Arsenate reductase and an antibody Fv: replacements at the interface, question by question

The target, arsenate reductase (glutaredoxin) from Riemerella columbina: MKTTLYHNNRCSKSRCALDYLKEHESNVEVVDLLKDNITKSQLEEVLSLLNMKPSELIRTSDKYFKDNFEQKEYSEEDYLNIMLEHPRLIQRPIVVKNNKAAIGRPLERVIEIL
The starting antibody Fv, VH and VL: VH: QVQLVQSGAEVKKPGSSVKVSCKASGGSISNSRISWVRQAPGQGLEWMGWINARVGYTNYAQKFQGRVIITADESSNTAYMELNSLKSEDTAVYYCAKNPGYSPNDPDADDLNALEIWGQGTMVTVSS VL: DIVLTQTPLSLPVSLGDQASISCRSSQSLVDDDGDTYLHWYLQKPGQSPKLLIYKVSNRFSGVPDRFSGSGSGTDFTLKISRVEAEDLGVYFCSQANPRYDITFGAGTKLELK

Here is the predicted structure of the unmutated complex.
Amino acid sequence: MKTTLYHNNRCSKSRCALDYLKEHESNVEVVDLLKDNITKSQLEEVLSLLNMKPSELIRTSDKYFKDNFEQKEYSEEDYLNIMLEHPRLIQRPIVVKNNKAAIGRPLERVIEIL
Amino acid sequence: QVQLVQSGAEVKKPGSSVKVSCKASGGSISNSRISWVRQAPGQGLEWMGWINARVGYTNYAQKFQGRVIITADESSNTAYMELNSLKSEDTAVYYCAKNPGYSPNDPDADDLNALEIWGQGTMVTVSS
Amino acid sequence: DIVLTQTPLSLPVSLGDQASISCRSSQSLVDDDGDTYLHWYLQKPGQSPKLLIYKVSNRFSGVPDRFSGSGSGTDFTLKISRVEAEDLGVYFCSQANPRYDITFGAGTKLELK
């Protein structure tokens, strides 16, 4: 069964998740959020499995978000599009397996769905 | 309001093992990590490892790998640290400490690895 | 392993003095995640350590505002604006990045002159 990791390799929590999955899972697909173009379909699947709105997944505490977006009100579709254009603003790591998803903050949330 | 209460002081001979318990009250150990930290007399703090009781996931400090075993029992709300092949240098106070808990459904939860609640400490003396 | 070097190791003060304690890490604690897992603890005589400051500058619940933390990269500072008797003890910095073993500085003993 395939396990998919959405991550930023420069983030320590993303690297913890990757290391754990490589040690404990037999089939790991890795999506680098900054290098690979995440599709709208992928992001919508992730949101559905997490049971989250785009406004809940986007990193509003990020300096880039605060500098460029915080002064306006946005629809959920707006937040989705902001994350598609600026994947650095997507919370990570995210793991998907067996129609379940978890954000690895902390890593135990990921372990619980494996 | 969460409290960690540890087992009593122990005197051990070199080559033996010790197992210290850490019982939580006022909250569950299941949604957090329980760390073990020791302090030799007049010395600083030394992290030994942690466990998450719900998933049984452990992480041991490299220095103690192979000598320390950290376990937990969710039903008794108790974590344990066992240190094998004791030497006089293992004479120390051994603390358990708890990270902040997380809510499984909170997408903004942050794992600080901060040690917010500490047990009272257990003195282990290793002497011949 | 990340080594934390605290200075000074002993800091004699009079009550009411300002105190400053340095913690320097052997490598940058900057993480692309935006967090720096550098914490400060106080251990009063005969007691267990207690968390004071988490993630560089955040005071833990119940910690007086005379305590402040600052720094970035490899260089971090804990300041006490006006030392009170209850502040005496040993201060430890700690780094707790999820990828590394948790490590502590050697401690700084804050004591009366």

The structures and outcomes described here are all computed; none has been measured in a laboratory. Residues are numbered sequentially along each chain, so the antibody numbers follow no standard scheme.

The enzyme reduces arsenate to arsenite. The site combines a helix around S12, K13 and C16, a second helical stretch running from L107 to E112, and nearby loops. It is strongly charged: R10, K13, R59, R92, R105 and R109 are positive, while E56, E108 and E112 are negative. Greasy patches at M52, L107 and I111 lie among them.

In the starting design, VH R33 and R54 form salt bridges with target E108 and E112, and VH Y57 packs on Y20, L107 and I111. VH D110 pairs with K13. On the other chain, VL D33 pairs with R105, and VL D31 hydrogen-bonds to S12. Each design below is compared with the parent, the best design so far.

1. VL N97, in CDR-L3, makes only slight contact with target S12. How would you characterise the impact of N97P on the bound state?
Result: The bound state is predicted to be strongly destabilised, and the parent stays. The model no longer places the binder reliably, so there are no new contacts to read. So little contact is lost that the likelier cause is proline's rigidity disturbing the loop.

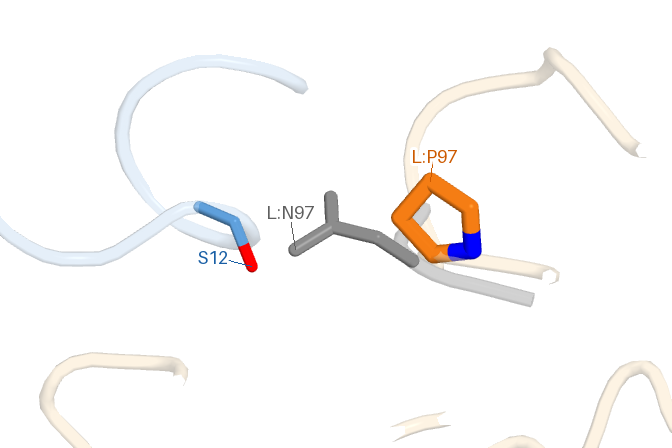
Close-up of VL N97P near target S12, with the old side chain gray, the new one orange and the target blue. Each close-up shows one of several predicted models, with close polar atoms joined by dashes; some don't hold up in repeat predictions, and the text doesn't count them.

2. VH Y102, in CDR-H3, packs on target P106 and R109 and hydrogen-bonds to E112. If we introduce Y102R, should we expect the binder to improve?
Result: No, no meaningful change is predicted, and the parent stays. R102 only grazes R109, a residue of like charge. Elsewhere, VH N52 gains a hydrogen bond to E108, VH D111 a salt bridge with K13, and VL D31 packing on C11. These gains may offset what the tyrosine gave.

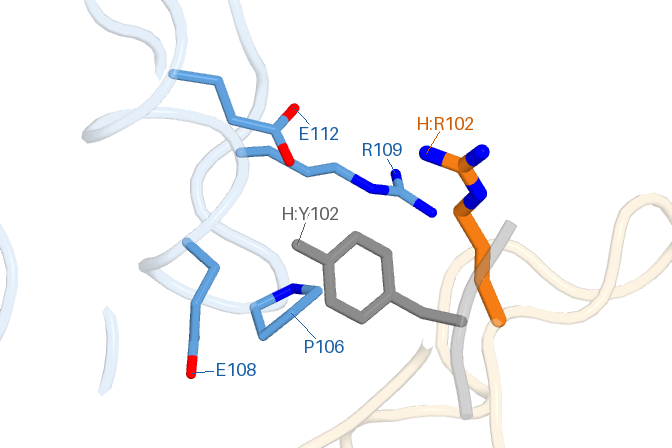
Close-up of VH Y102R with target P106, E108, R109 and E112.

3. VL D33, in CDR-L1, packs on target C11, forms a salt bridge with R105, and hydrogen-bonds through its backbone to R59. Might the D33Y variant be expected to bind the target more poorly?
Result: Yes, much poorer binding is predicted, and the parent stays. No dependable pose remains. Tyrosine is bulkier and lacks the negative charge that aspartate offers to R105, which probably accounts for the loss.

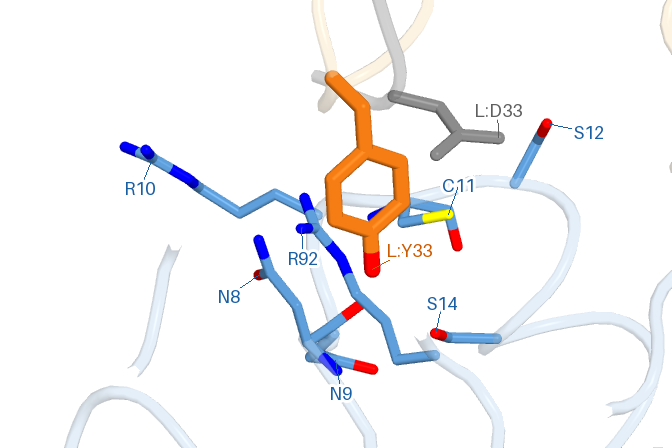
Close-up of VL D33Y, laid onto the parent's pose, with target C11, S12 and R92 among the residues drawn.

4. Three replacements come together: VH R54S in CDR-H2, VH P107M in CDR-H3 and VL P98G in CDR-L3. R54 packs on target E112 and pairs with its charge, P107 lightly touches Q91, and P98 packs on K13. How would you characterise the impact of R54S/P107M/P98G on the bound state?
Result: The bound state is predicted to be essentially unaltered, and the parent stays. S54 has no lasting contact and G98 only brushes C16, but M107 packs on E56. VH N52 now hydrogen-bonds to E108 and VH D111 pairs with K13, while VL Y37 packs on K13 instead of hydrogen-bonding to it. Losses and gains may cancel, though the shares of the three cannot be separated.

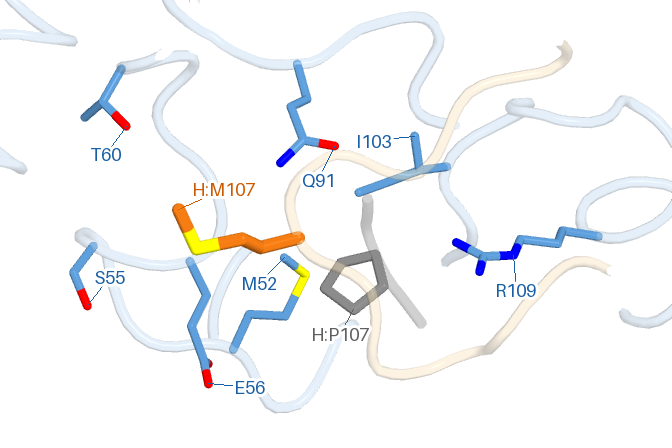
Close-up of VH P107M with target M52, E56, Q91 and R109 among the residues drawn.

5. VH D106, in CDR-H3, has no lasting contact with the target. If we introduce D106E, should we expect the binder to improve?
Result: No, the prediction is for no meaningful change, and the parent stays. E106 also lacks a lasting contact. The replacement keeps the negative charge and adds only a little length, which fits the neutral outcome.

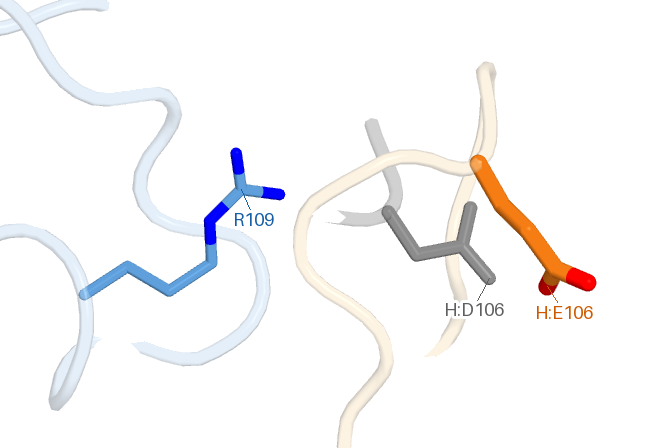
Close-up of VH D106E near target R109.

6. VH P107, in CDR-H3, has only a light touch on target Q91. Here it is replaced alone. Might the P107I variant be expected to bind the target more poorly?
Result: No; it is predicted to bind better, and this design becomes the parent. I107 packs on M52. A greasy side chain meeting another greasy side chain is the likely source of the gain.

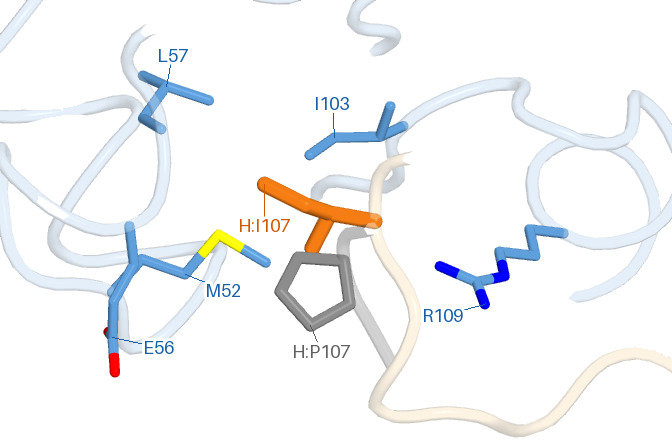
Close-up of VH P107I with target M52, E56 and R109 among the residues drawn.

7. VH Y57, in CDR-H2, packs on target Y20, L107, E108 and I111. How would you characterise the impact of Y57W on the bound state?
Result: The bound state is predicted to be destabilised, and the parent stays. W57 packs on the same four residues, so the contacts do not explain the decline. Tryptophan's greater bulk may fit less comfortably here.

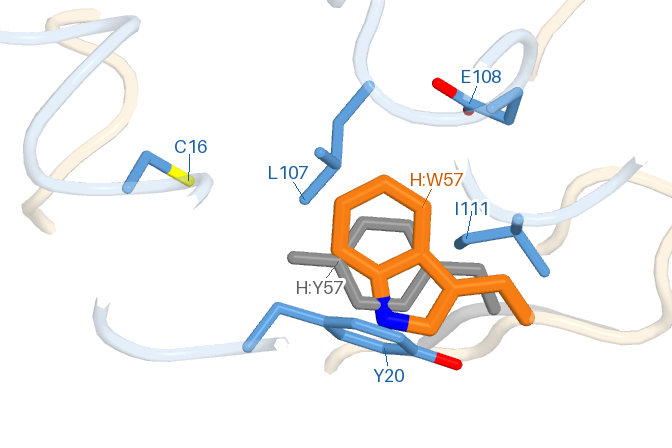
Close-up of VH Y57W with target Y20, L107, E108 and I111.

8. Three replacements come together: VH R54N in CDR-H2, VL D31T in CDR-L1 and VL R99Q in CDR-L3. R54 pairs with target E112. D31 hydrogen-bonds to the side chain and backbone of S12. R99 packs on S12, R15 and C16, pairs with D19, and sits near the like charge of R15. If we introduce R54N/D31T/R99Q, should we expect the binder to improve?
Result: No, a steep decline is predicted, and the parent stays. The modelled complex is too uncertain to show new contacts. All three replacements remove a charge, which may weaken the hold on the target, but nothing here shows which one matters most.

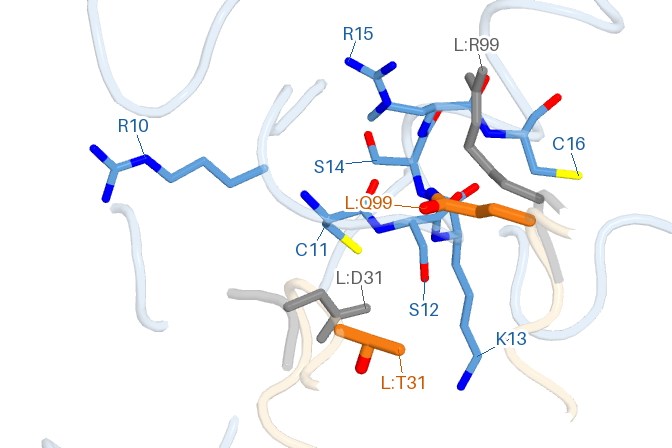
Close-up of VL D31T and R99Q, laid onto the parent's pose, with target S12, K13, R15 and C16 among the residues drawn.

9. Another three come together: VH N52V in CDR-H2, with VL N97H and R99M in CDR-L3. N52 packs on target E108 and N97 lightly touches S12. R99 packs on S12, R15 and C16 and pairs with D19, again close to the like charge of R15. Might the N52V/N97H/R99M variant be expected to bind the target more poorly?
Result: No; better binding is predicted, and this design becomes the parent. V52 and H97 touch what their predecessors touched. M99 keeps its packing but gives up the salt bridge with D19. VH R33 now packs on E108, and VH D111 packs on K13 and pairs with it, while VH V55 no longer packs on E108. Relief of the repulsion at R15 may help, but the gain belongs to the set.

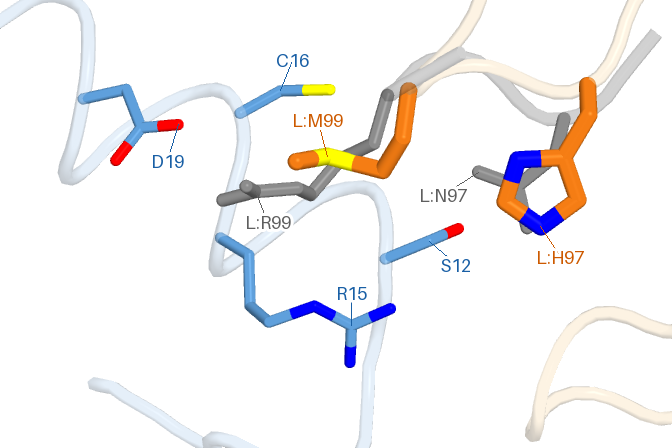
Close-up of VL N97H and R99M with target S12, R15, C16 and D19.

10. VH Y102, in CDR-H3, now packs on target P106, E108, R109 and E112, and still hydrogen-bonds to E112. How would you characterise the impact of Y102H on the bound state?
Result: The bound state is predicted to be strongly destabilised, and the parent stays. No trustworthy set of contacts survives. Histidine is smaller than tyrosine and probably cannot replace such broad packing.

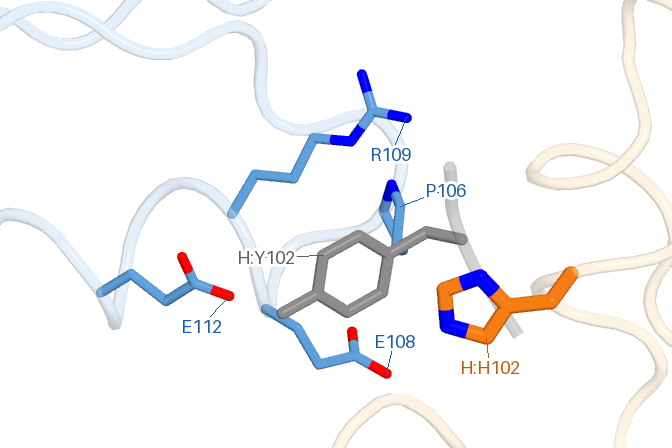
Close-up of VH Y102H, laid onto the parent's pose, with target P106, E108, R109 and E112.

11. The same VH Y102, with the same contacts, is now exchanged for an aliphatic residue. If we introduce Y102I, should we expect the binder to improve?
Result: No, expect a large decline, according to the prediction; the parent stays. Again the binder has no settled position. Isoleucine lacks both the aromatic ring and any side-chain group able to hydrogen-bond to E112, a likely reason for the loss.

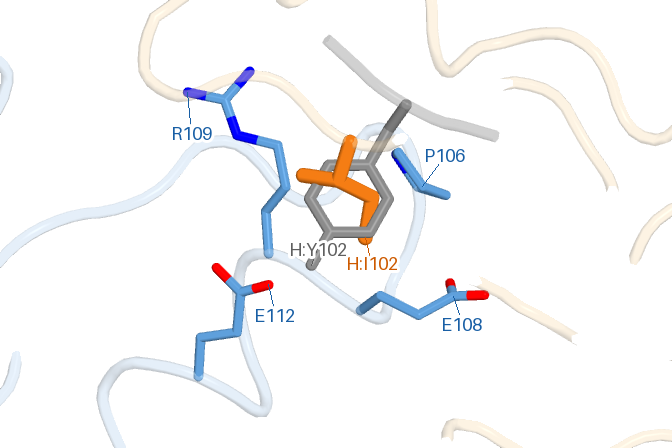
Close-up of VH Y102I with target P106, E108, R109 and E112.

12. Three replacements come together: VH P104A in CDR-H3, VL D33Y in CDR-L1 and VL P98L in CDR-L3. P104 lightly touches target R109, D33 forms salt bridges with R59, R92 and R105, and P98 lightly touches S12, K13 and C16. Might the P104A/D33Y/P98L variant be expected to bind the target more poorly?
Result: Yes, far poorer binding is predicted, and the parent stays. The interface cannot be modelled with confidence. Losing the negative charge among three arginines is a plausible cause, in keeping with the earlier D33Y design, though the other two replacements may contribute.

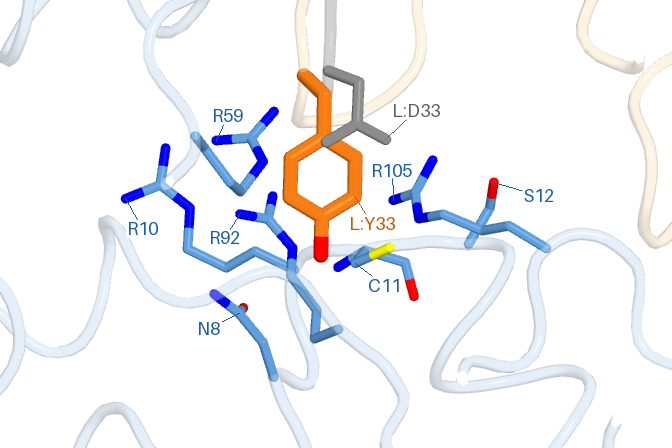
Close-up of VL D33Y, laid onto the parent's pose, with target R59, R92 and R105 among the residues drawn.

13. VL V30, in CDR-L1, has no lasting contact with the target. How would you characterise the impact of V30L on the bound state?
Result: The bound state is predicted to be practically unaltered, and the parent stays. L30 does not reach the target either, although VL Y37 now packs on K13. Exchanging one aliphatic residue for another away from the interface would be expected to matter little.

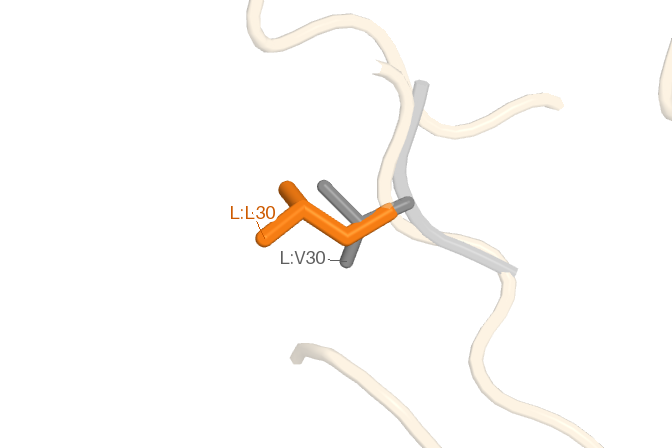
Close-up of VL V30L, with no target residue close enough to be drawn.

14. VH N31, in CDR-H1, only skims target E112. If we introduce N31R, should we expect the binder to improve?
Result: Yes, improvement is predicted, and this design becomes the parent. R31 forms a salt bridge with E112, and this added pairing of opposite charges is the likely reason. Nearby, VH I107 also packs on E56. VH D111 leaves K13 to pack on R105 and P106, and VL D31 loses its hydrogen bond to the backbone of S12.

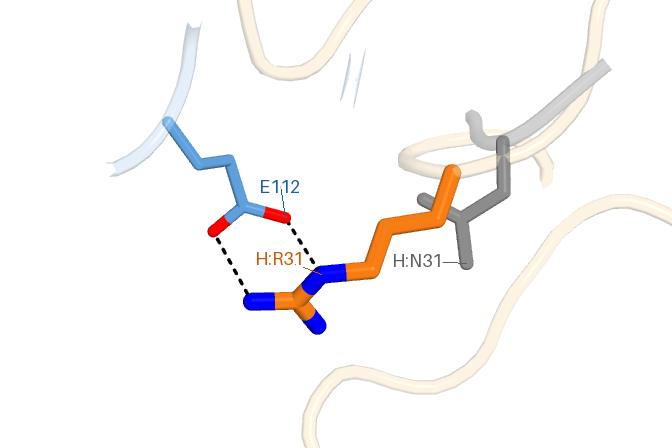
Close-up of VH N31R with target E112.

15. VH Y57, in CDR-H2, packs on target L107, E108 and I111 in this parent. Might the Y57F variant be expected to bind the target more poorly?
Result: No; binding is predicted to be similar, and the parent stays. F57 packs on those three residues and on Y20. The ring appears to do the work, with the hydroxyl contributing little.

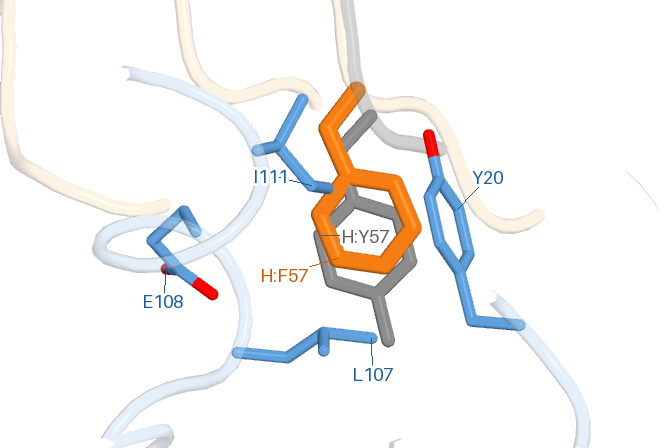
Close-up of VH Y57F with target Y20, L107, E108 and I111.

16. VH R54, in CDR-H2, packs on target E112 and forms a salt bridge with it. How would you characterise the impact of R54K on the bound state?
Result: The bound state is predicted to be much the same, and the parent stays. K54 still packs on E112, though the salt bridge is no longer seen. Keeping a positive charge beside the glutamate probably limits the cost.

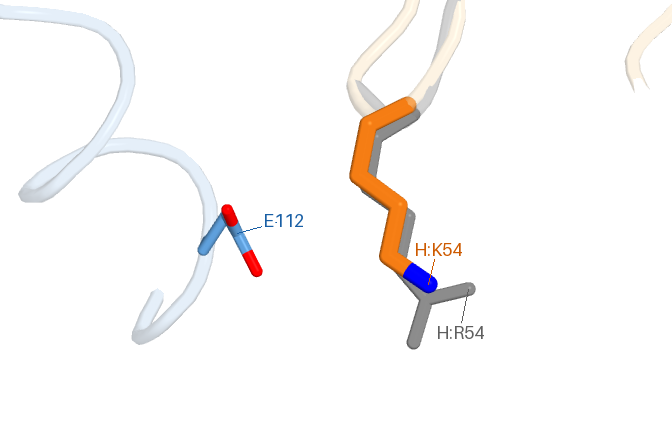
Close-up of VH R54K with target E112.

17. VH R33, in CDR-H1, packs on target E108 and forms a salt bridge with it. If we introduce R33T, should we expect the binder to improve?
Result: No, a severe decline is predicted, and the parent stays. The binder's placement becomes unreliable. Threonine is shorter and uncharged, so it cannot replace the salt bridge, which probably explains the loss.

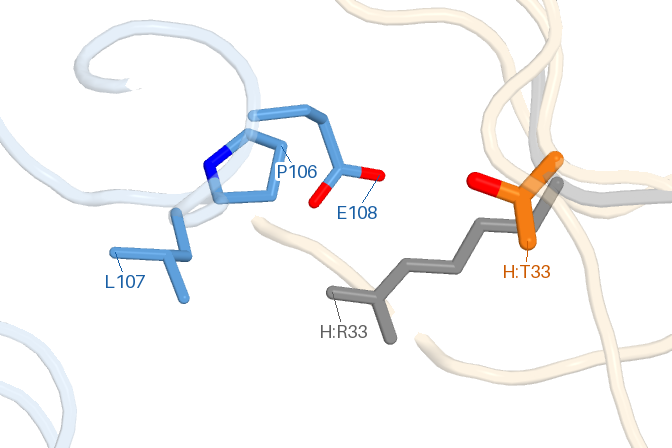
Close-up of VH R33T, laid onto the parent's pose, with target P106, L107 and E108.

The best design overall is the parent left after these trials. It carries VH N31R, N52V and P107I with VL N97H and R99M, and is predicted to bind far better than the starting design: VH: QVQLVQSGAEVKKPGSSVKVSCKASGGSISRSRISWVRQAPGQGLEWMGWIVARVGYTNYAQKFQGRVIITADESSNTAYMELNSLKSEDTAVYYCAKNPGYSPNDIDADDLNALEIWGQGTMVTVSS VL: DIVLTQTPLSLPVSLGDQASISCRSSQSLVDDDGDTYLHWYLQKPGQSPKLLIYKVSNRFSGVPDRFSGSGSGTDFTLKISRVEAEDLGVYFCSQAHPMYDITFGAGTKLELK

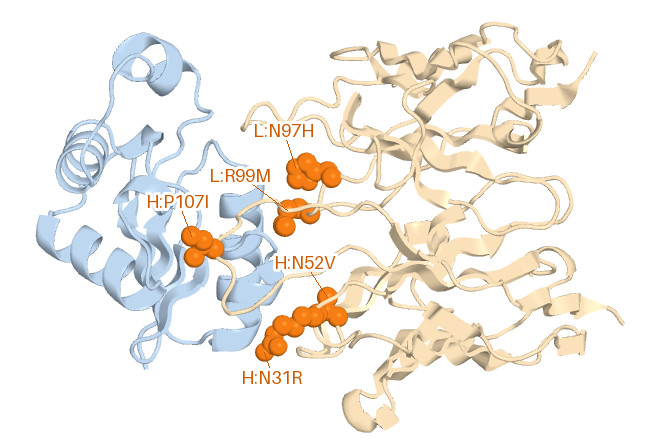
The whole final complex, with the target pale blue, the binder pale orange, and the side chains that differ from the start shown as orange spheres.

What does this target want from a binder? The predictions favor charges placed opposite its own. On VH, positive side chains suit the E108 and E112 side: R33 appears essential, R31 adds a useful salt bridge, and position 54 accepts arginine or lysine. Serine at 54 is tolerated only as part of a set, so that position looks less critical. On VL, D33 faces R59, R92 and R105 and should stay negative; tyrosine fails there both alone and in combination.

Packing matters as well. VH 57 favors a tyrosine or phenylalanine ring over the larger tryptophan. VH 107 rewards isoleucine against M52 and E56; methionine, tried only within a neutral set, remains unresolved. Tyrosine is the safest choice at VH 102, where histidine and isoleucine fail badly. Arginine is neutral there, but in an earlier parent, and the contacts do not fully explain why.

In CDR-L3, proline at VL 97 is best avoided. Histidine at 97 and methionine at 99 belong to a successful set that also includes valine at VH 52, so their separate worth is unknown. The failed set with threonine at VL 31 and glutamine at VL 99 calls for caution, without showing which replacement is to blame. Positions without lasting contact, such as VL 30, offer little to gain from conservative changes.